# Fitting an antibody Fv to a Kushneria anti-anti-sigma factor

This site on the Kushneria anti-anti-sigma factor posed a problem of mixed chemistry. Its loops presented an aromatic ring among polar and charged groups, while its helices placed hydrophobic side chains beside a glutamate and an arginine. A binder had to cover the greasy parts without stranding the polar ones. All structures and effects here came from a structure prediction model, and real binding may differ.

Target sequence: MSKALYSDDVVSLEAREGALYLKGAPGFHNASDLATSGIQWLQGFDGSQVSFNLCGVSRTSSATISVLLEWLRAAQFKKLEVDRITLSDSMRELIEMAELGDVFPAHETSFASAEEA

Starting Fv: VH: QVQLQQSGPRLVRPSQTLSLTCAISGDSITKDYIAWSWIRQSPSRGLEWLGRTFYLLRFFNDYAVSVKSRITVNPDTSRNQFTLQLNSVTPEDTALYYCARILDPSSGSPYFAFKYWGQGTLVTVSS VL: QSALTQPASVSGSPGQSITISCTGTSSDIGGYNSVNWYQQHPDKAPKVLLYEVSKRPSGVSSRFSGSKSGNTASLTISGLQAEDQADYHCSSSDEYDNEVFGGGTKLTVL

Modelled complex:
């Protein structure tokens, strides 16, 4: 079962089976709401493992990376195990150029298009 | 009341680095989700957004494609200010430079406009 | 060149309505509801008139209204007044979350 956590004209955030799914065009303008909505879901989550799926993200924005870091911090605080992080190809170039590859758990992070996830 | 005060040289020679400072009062550069931008204006190009810095757990920067290879925006939390550095300037970089801050973000409002502006600094690039 | 296209100038008489267009692409105006409009009097910084296509900050007259259709946004000024003589700029977010501006429109009140 999926649960809608946030949506606007350009982006949606849903929770489904221990995972957060972010799709569309996240950016600076909606980052605060996306971060907060995911944190609230993580704080109420009763399982032990979570995954973050961002392969449906179409806009390249550093604000999206900041949202993901907020979720990772919230999961760490609640001692949730992060099972998988799937990022879009559009995010790959930003992370590589900014040398942010080491801030994500290496074994759990992969890059895929929406069709590959 | 948020106020932005600019400083820096008004004449820069070609090939040198243009450096401007924007001092912030009435707000903090580390306020979450607030973008701090540099924008310039010239008769030939109108307004042109150059880049921004914003803080969320750490500082992030975004730069316009047209200047990405030459620009750096440096936040300074101890002085509550941010700087523009534009390398290898040419006379085409002659413009009125502004620093600016967006409207406060509100829940359910995914878009923003520049509400607070510095006083502007006219920088001339010439020999 | 500017990423968004505005007419270089428009004119009108007091009491008339005028419209200023701002045309982009599906990767900016057409893809997002992030159009902003600014008024700029000589020797002053731009002032926000509208954000999110049609929203007015407090203190901005209801004579200013905005809309968008496809890749084109419009600013309409009704009941034109002498103090409306200024430059007008549009902006939008793009697919990289960068800000892009139009070239500006000079409004002359006859």
């Amino acid at each position: 079962m999926s649960k809608a956590l946030y949506s606007d004209d350009v982006v949606s955030l849903e929770a489904r089976e221990g995972a957060l799914y972010l799709k569309g065009a996240p950016g600076f303008h909606n980052a605060s709401d996306l971060a907060t909505s995911g944190i609230q879901w993580l704080q109420g989550f009763d399982g032990s493992q979570v995954s973050f799926n961002l392969c449906g993200v179409s806009r390249t924005s550093s604000a999206t990376i900041s949202v993901l870091l907020e979720w990772l911090r919230a999961a760490q605080f609640k001692k949730l195990e992060v099972d998988r992080i799937t990022l879009s190809d559009s995010m790959r170039e930003l992370i590589e150029m900014a040398e942010l590859g080491d801030v994500f758990p290496a074994h759990e992070t992969s890059f895929a298009s929406a069709e590959e996830a | 009341q948020v106020q932005l005060q600019q400083s820096g040289p008004r004449l820069v020679r070609p090939s040198q680095t243009l450096s401007l400072t924007c001092a912030i009062s009435g707000d903090s550069i580390t306020k979450d989700y607030i973008a701090w931008s540099w924008i310039r204006q010239s008769p030939s190009r109108g307004l042109e957004w150059l880049g921004r810095t914003f803080y969320l757990l750490r500082f992030f920067n975004d730069y316009a494609v047209s200047v990405k290879s030459r620009i750096t925006v440096n936040p300074d939390t101890s002085r509550n200010q941010f700087t523009l550095q534009l390398n290898s300037v040419t006379p085409e970089d002659t413009a009125l430079y502004y620093c600016a801050r967006i409207l406060d973000p509100s829940s359910g409002s995914p878009y923003f406009a520049f509400k607070y502006w510095g006083q502007g600094t006219l920088v001339t690039v010439s020999s | 060149q500017s990423a968004l296209t505005q007419p270089a100038s428009v004119s009108g008489s007091p009491g008339q309505s005028i419209t200023i267009s701002c045309t982009g692409t599906s990767s900016d105006i057409g893809g997002y509801n992030s159009v902003n409009w600014y008024q700029q009097h000589p020797d002053k910084a731009p002032k926000v008139l509208l954000y999110e296509v049609s929203k007015r900050p407090s203190g901005v007259s209801s004579r200013f209204s905005g809309s968008k259709s496809g890749n084109t946004a419009s600013l309409t000024i009704s009941g034109l007044q002498a103090e409306d003589q200024a430059d007008y700029h549009c902006s939008s977010s793009d697919e990289y979350d960068n800000e892009v501006f139009g070239g500006g429109t000079k409004l002359t009140v006859l």

Numbering is sequential along each chain and follows no antibody scheme. Binder residues are marked VH or VL, and unmarked residues belong to the target. Each mutant was compared with the baseline, the best design up to that point.

## The target loops around Phe28 and Arg59

The first mutant was VH I34N + VL D97G. VH Ile34 had only grazed Phe28. VL Asp97, in CDR-L3, had formed a salt bridge with Arg59 and hydrogen bonds with Ser61 and the Phe28 backbone. The pair was expected to hurt, and the model could not place the Fv reliably. Loss of the carboxylate was a plausible cause, though the mutations were not separated.

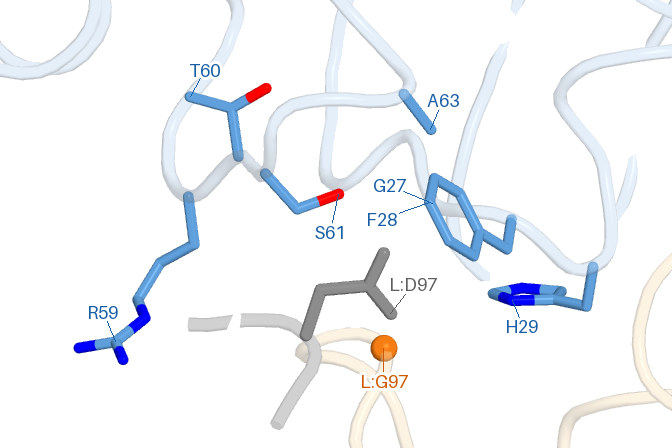
VL D97G near Phe28, Arg59 and Ser61, with the old side chain in gray, the new residue in orange and target residues in blue. Here and below, any dashes link polar atoms that lie close in one sampled model; the discussion ignores those that don't recur across predictions.

VL Y32Q + VL D97Y changed the same aspartate along with a tyrosine that had rested against Arg59. By the model, this mutant was less likely to bind. No dependable arrangement emerged, perhaps because Arg59 lost both an aromatic neighbor and its countercharge.

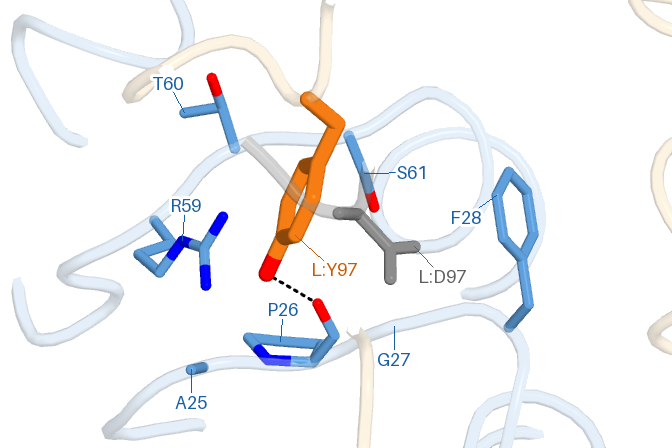
VL D97Y beside Gly27, Phe28, Arg59 and Ser61.

VH F112L replaced a CDR-H3 ring that had touched Phe28 and His29. The modelled interface improved, and this mutant became the baseline. The leucine kept only the Phe28 contact. VH Arg52 also met that ring as VH Ala35 and VH Ile102 left it, while VH Ser109 gained a hydrogen bond to the His29 backbone and VH Gly108 lost one to Asp33. A smaller hydrophobe may have let the loops settle together more comfortably.

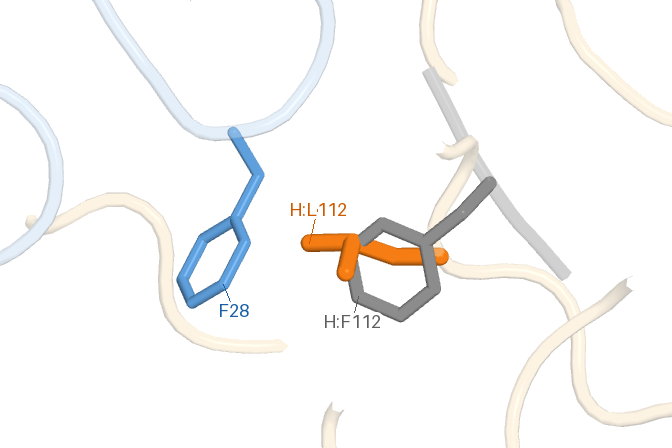
VH F112L at Phe28, with the old binder overlaid on the new pose.

## The Ser66 helix and the neighboring loops

In VH L56Y + VH R58F, the original leucine had lain against Ser66 and Glu70, and the arginine had brushed Leu100. The combination was predicted to destabilize the complex. The tyrosine hydrogen-bonded to Glu70 and the phenylalanine reached Leu69, but VL lost packing against Arg59 and a hydrogen bond to Asp9. Two bulky rings on one side may have disturbed the other.

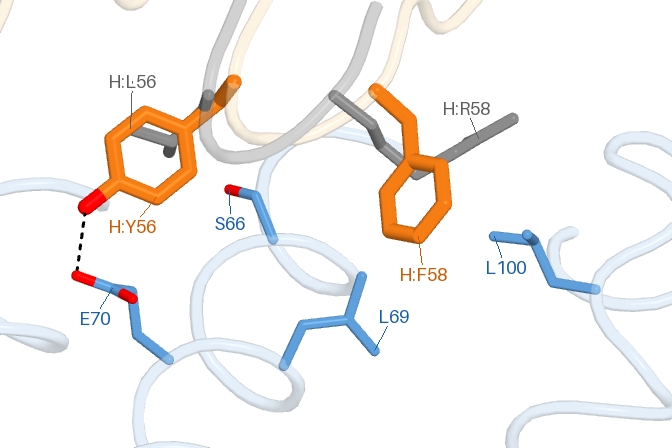
VH L56Y + VH R58F facing Ser66, Leu69, Glu70 and Leu100.

VH A35P + VH F54Y altered an alanine with no steady contact and a phenylalanine that had met Phe28 and Ser62. The modelled interface deteriorated sharply. Proline touched Phe28, while the tyrosine left that ring and hydrogen-bonded to Ser66, and nearby contacts with Ile65 and Leu69 disappeared. The hydroxyl may have drawn the side chain out of its hydrophobic seat, or proline may have strained the backbone.

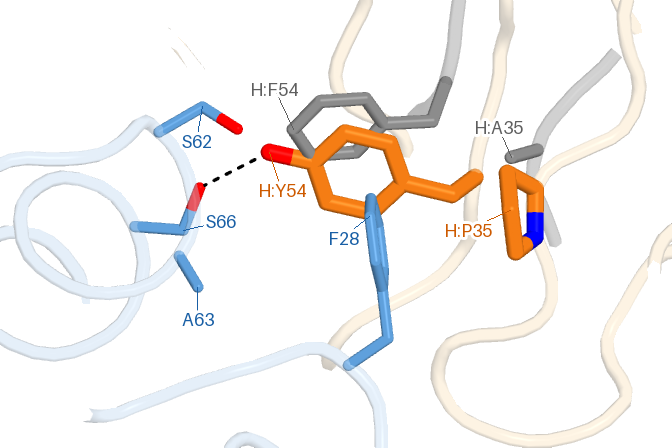
VH A35P + VH F54Y around Phe28, Ser62, Ala63 and Ser66.

VH A35I + VL Y96N changed that alanine again, together with a tyrosine lying lightly against Thr60 and Ser61. This was predicted to be highly damaging, and the binding geometry became uncertain. The sparse original contacts did not explain the result, although isoleucine might have crowded the space near Phe28.

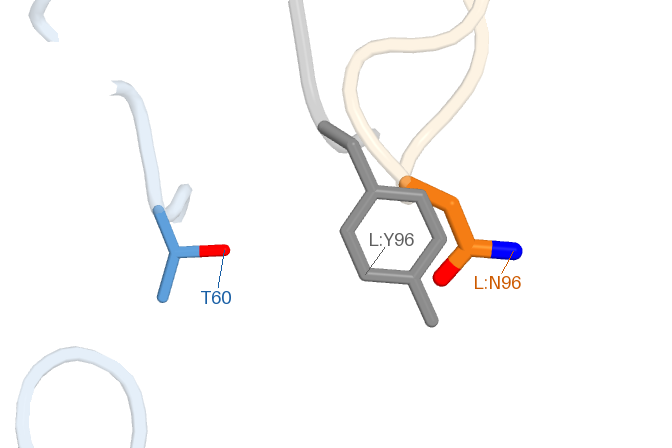
VL Y96N near Thr60, overlaid on the baseline pose.

VH F54V + VL D97T replaced both the ring beside Phe28 and the carboxylate paired with Arg59. The model rated the mutant far less likely to bind and found no convincing placement. Valine probably lacked the ring's reach, and threonine could not supply a salt bridge.

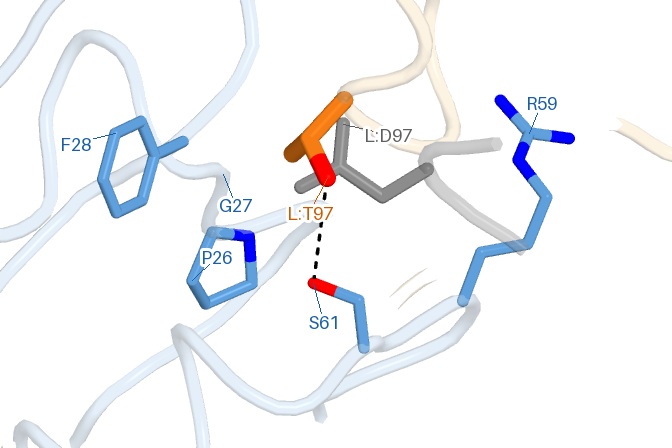
VL D97T among Gly27, Phe28, Arg59 and Ser61.

## CDR-H3 and CDR-L3 along the Phe28 loop

Before VH S109R + VH Y111F, the serine had hydrogen-bonded to the backbone of His29, Ala31, Ser32 and Asp33, and the tyrosine had skimmed His29. The pair was predicted to be tolerated without benefit, so it was not kept. Arginine made only glancing contacts and phenylalanine no steady ones. New packing of VH Ala35 and VH Pro110 against Phe28 may have offset the lost bonds.

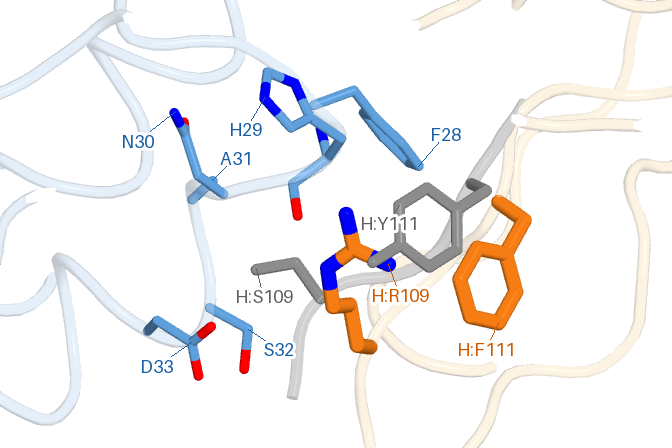
VH S109R + VH Y111F along the target stretch from Phe28 to Asp33.

VL D97H changed only the aspartate that linked Arg59, Ser61 and the Phe28 backbone. It was expected to hurt severely, and the Fv had no well-defined position. Histidine, larger and without negative charge, apparently could not stand in for the carboxylate.

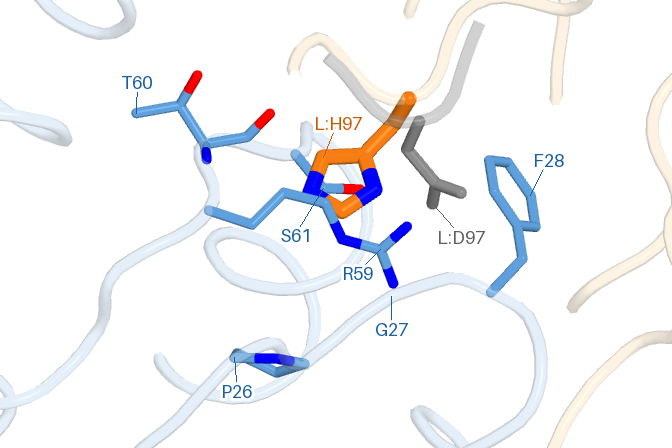
VL D97H overlaid on the baseline pose near Phe28, Arg59 and Ser61.

## CDR-H2 and the helical face

VH F60Y + VH G108K altered a ring seated against Ser62 and Ile65 and a glycine at the fringe of Ser32 and Asp33. The mutations were predicted to destabilize the complex greatly. The Fv shifted, with the tyrosine meeting Ser66 and hydrogen-bonding to Glu70, while lysine found no steady partner and VH Leu57 lost Leu69. A polar bond seemed poor compensation for hydrophobic packing, though losing glycine's flexibility could also have mattered.

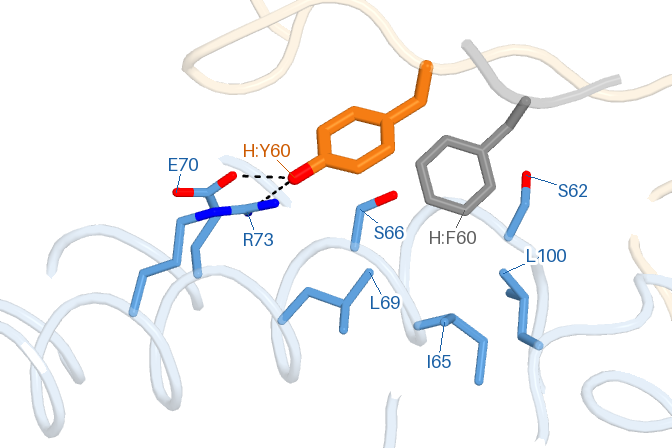
VH F60Y beside Ser62, Ile65, Ser66, Leu69 and Glu70.

VH F60R + VH N61R replaced the same ring and an adjacent asparagine that had no lasting target contact. Binding became much less likely, by the model, which settled on no trustworthy geometry. Positive charge probably suited the nonpolar surface at Ile65 poorly.

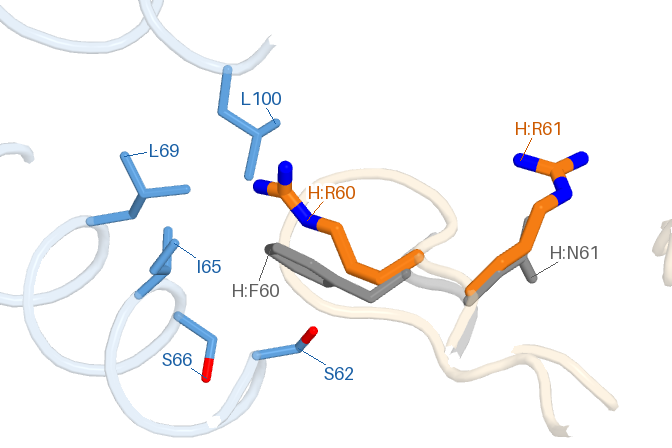
VH F60R + VH N61R overlaid on the baseline pose near Ile65, Leu69 and Leu100.

VH L57I + VH R58K changed a leucine lying against Leu69 and Arg73 and the arginine near Leu100. The modelled interface was essentially as good as before, and the baseline stayed. Isoleucine retained both contacts and added Glu70, while lysine remained at the edge of Leu100, consistent with swaps that preserved each side chain's character.

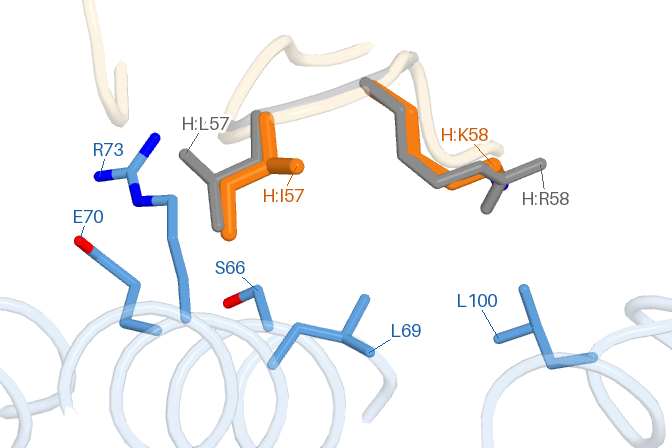
VH L57I + VH R58K facing Leu69, Glu70, Arg73 and Leu100.

VH R58I + VL E95D replaced that arginine and a glutamate in faint contact with Arg59 and Thr60. The pair was predicted to be advantageous and joined VH F112L in the baseline. Isoleucine nestled against Leu69 and Leu100, and VL Asp95 formed a backbone-to-backbone hydrogen bond with Thr60. Better cover of the leucines, a closer CDR-L3 fit, or both could have accounted for the gain.

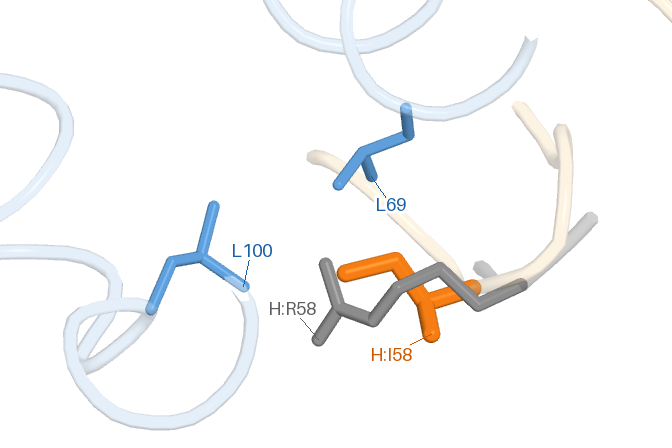
VH R58I next to Leu69 and Leu100.

## The surroundings of Arg59 and Glu70

VL D97A trimmed the aspartate, still bonded to Arg59, Ser61 and the Phe28 backbone, to a methyl side chain. It was predicted to be very damaging, and no reliable complex formed in the model. Since alanine was unlikely to crowd anything, the missing polar network was the simplest explanation.

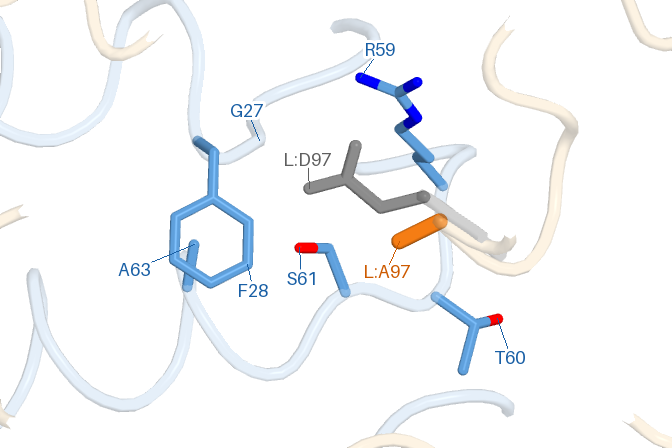
VL D97A overlaid on the baseline pose beside Phe28, Arg59 and Ser61.

VH Y33T + VH F60Y changed a tyrosine covering Ala31 and Ser32 and the phenylalanine against Ser62, Ile65 and Ser66. The modelled interface deteriorated. Threonine kept only Ser32, the new tyrosine traded Ile65 for Leu69, and the Fv moved, taking VH Leu57 and VH Ile58 off Leu69. Both mutants carrying VH F60Y had thus shifted and lost its Ile65 contact, which cast suspicion on the hydroxyl without isolating it.

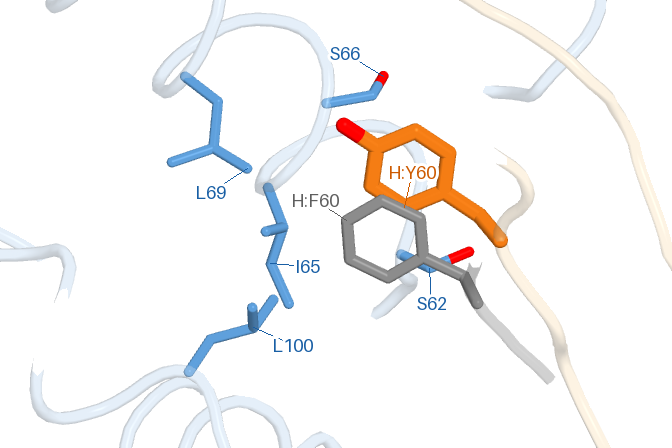
VH F60Y among Ser62, Ile65, Ser66, Leu69 and Leu100.

VH L56R + VH S107R replaced the leucine against Ser66 and Glu70 and a serine with no stable contact. The mutations were expected to help, and both were kept. VH Arg56 formed a salt bridge with Glu70 despite the like charge of nearby Arg73, while VH Arg107 only brushed Asp33. VH Tyr33 gained a hydrogen bond to Glu70, although VH Ile58 lost Leu100. Better pairing of Glu70 was the likeliest reason, but neither arginine was tested alone.

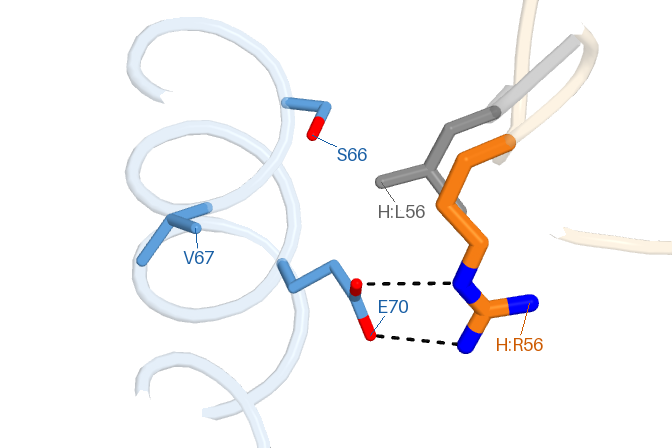
VH L56R near Ser66, Val67 and Glu70.

## The whole interface

The best design carried VH L56R + VH R58I + VH S107R + VH F112L + VL E95D. By the model, it was far more likely to bind than the starting Fv, and its interface was predicted with confidence.

Final Fv: VH: QVQLQQSGPRLVRPSQTLSLTCAISGDSITKDYIAWSWIRQSPSRGLEWLGRTFYRLIFFNDYAVSVKSRITVNPDTSRNQFTLQLNSVTPEDTALYYCARILDPSRGSPYLAFKYWGQGTLVTVSS VL: QSALTQPASVSGSPGQSITISCTGTSSDIGGYNSVNWYQQHPDKAPKVLLYEVSKRPSGVSSRFSGSKSGNTASLTISGLQAEDQADYHCSSSDDYDNEVFGGGTKLTVL

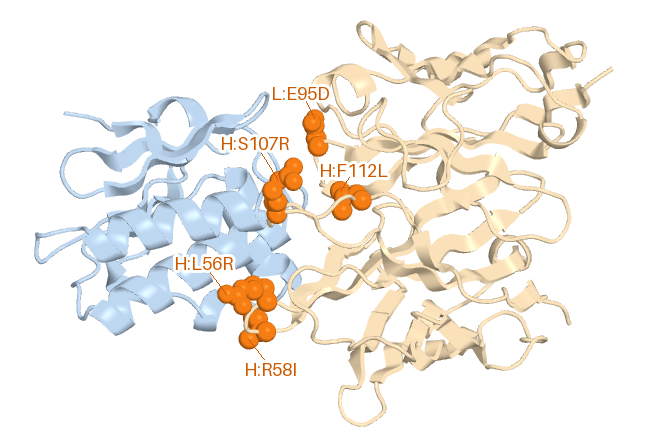
The final complex, with the target in pale blue, the binder in pale orange and side chains that differ from the start as orange spheres.

The predictions most clearly favored aspartate at VL 97, joining Arg59, Ser61 and the Phe28 backbone. Around the Phe28 ring they favored fitted hydrophobic groups, with VH Phe54 and a small VH Ala35 retained, and leucine preferred over phenylalanine at VH 112. On the helical face, the favored arrangement had VH Phe60 over Ile65, aliphatic residues at VH 57 and 58 against Leu69, and VH Arg56 and VH Tyr33 engaging Glu70, although this rested on paired mutations.

The predictions argued against replacing VL Asp97 and, less directly, against enlarging VH 35, placing rings at both VH 56 and 58, or adding polarity at VH 54 or 60. A new hydrogen bond did not rescue the mutants that gave up hydrophobic packing at Ile65 and disturbed it at Leu69.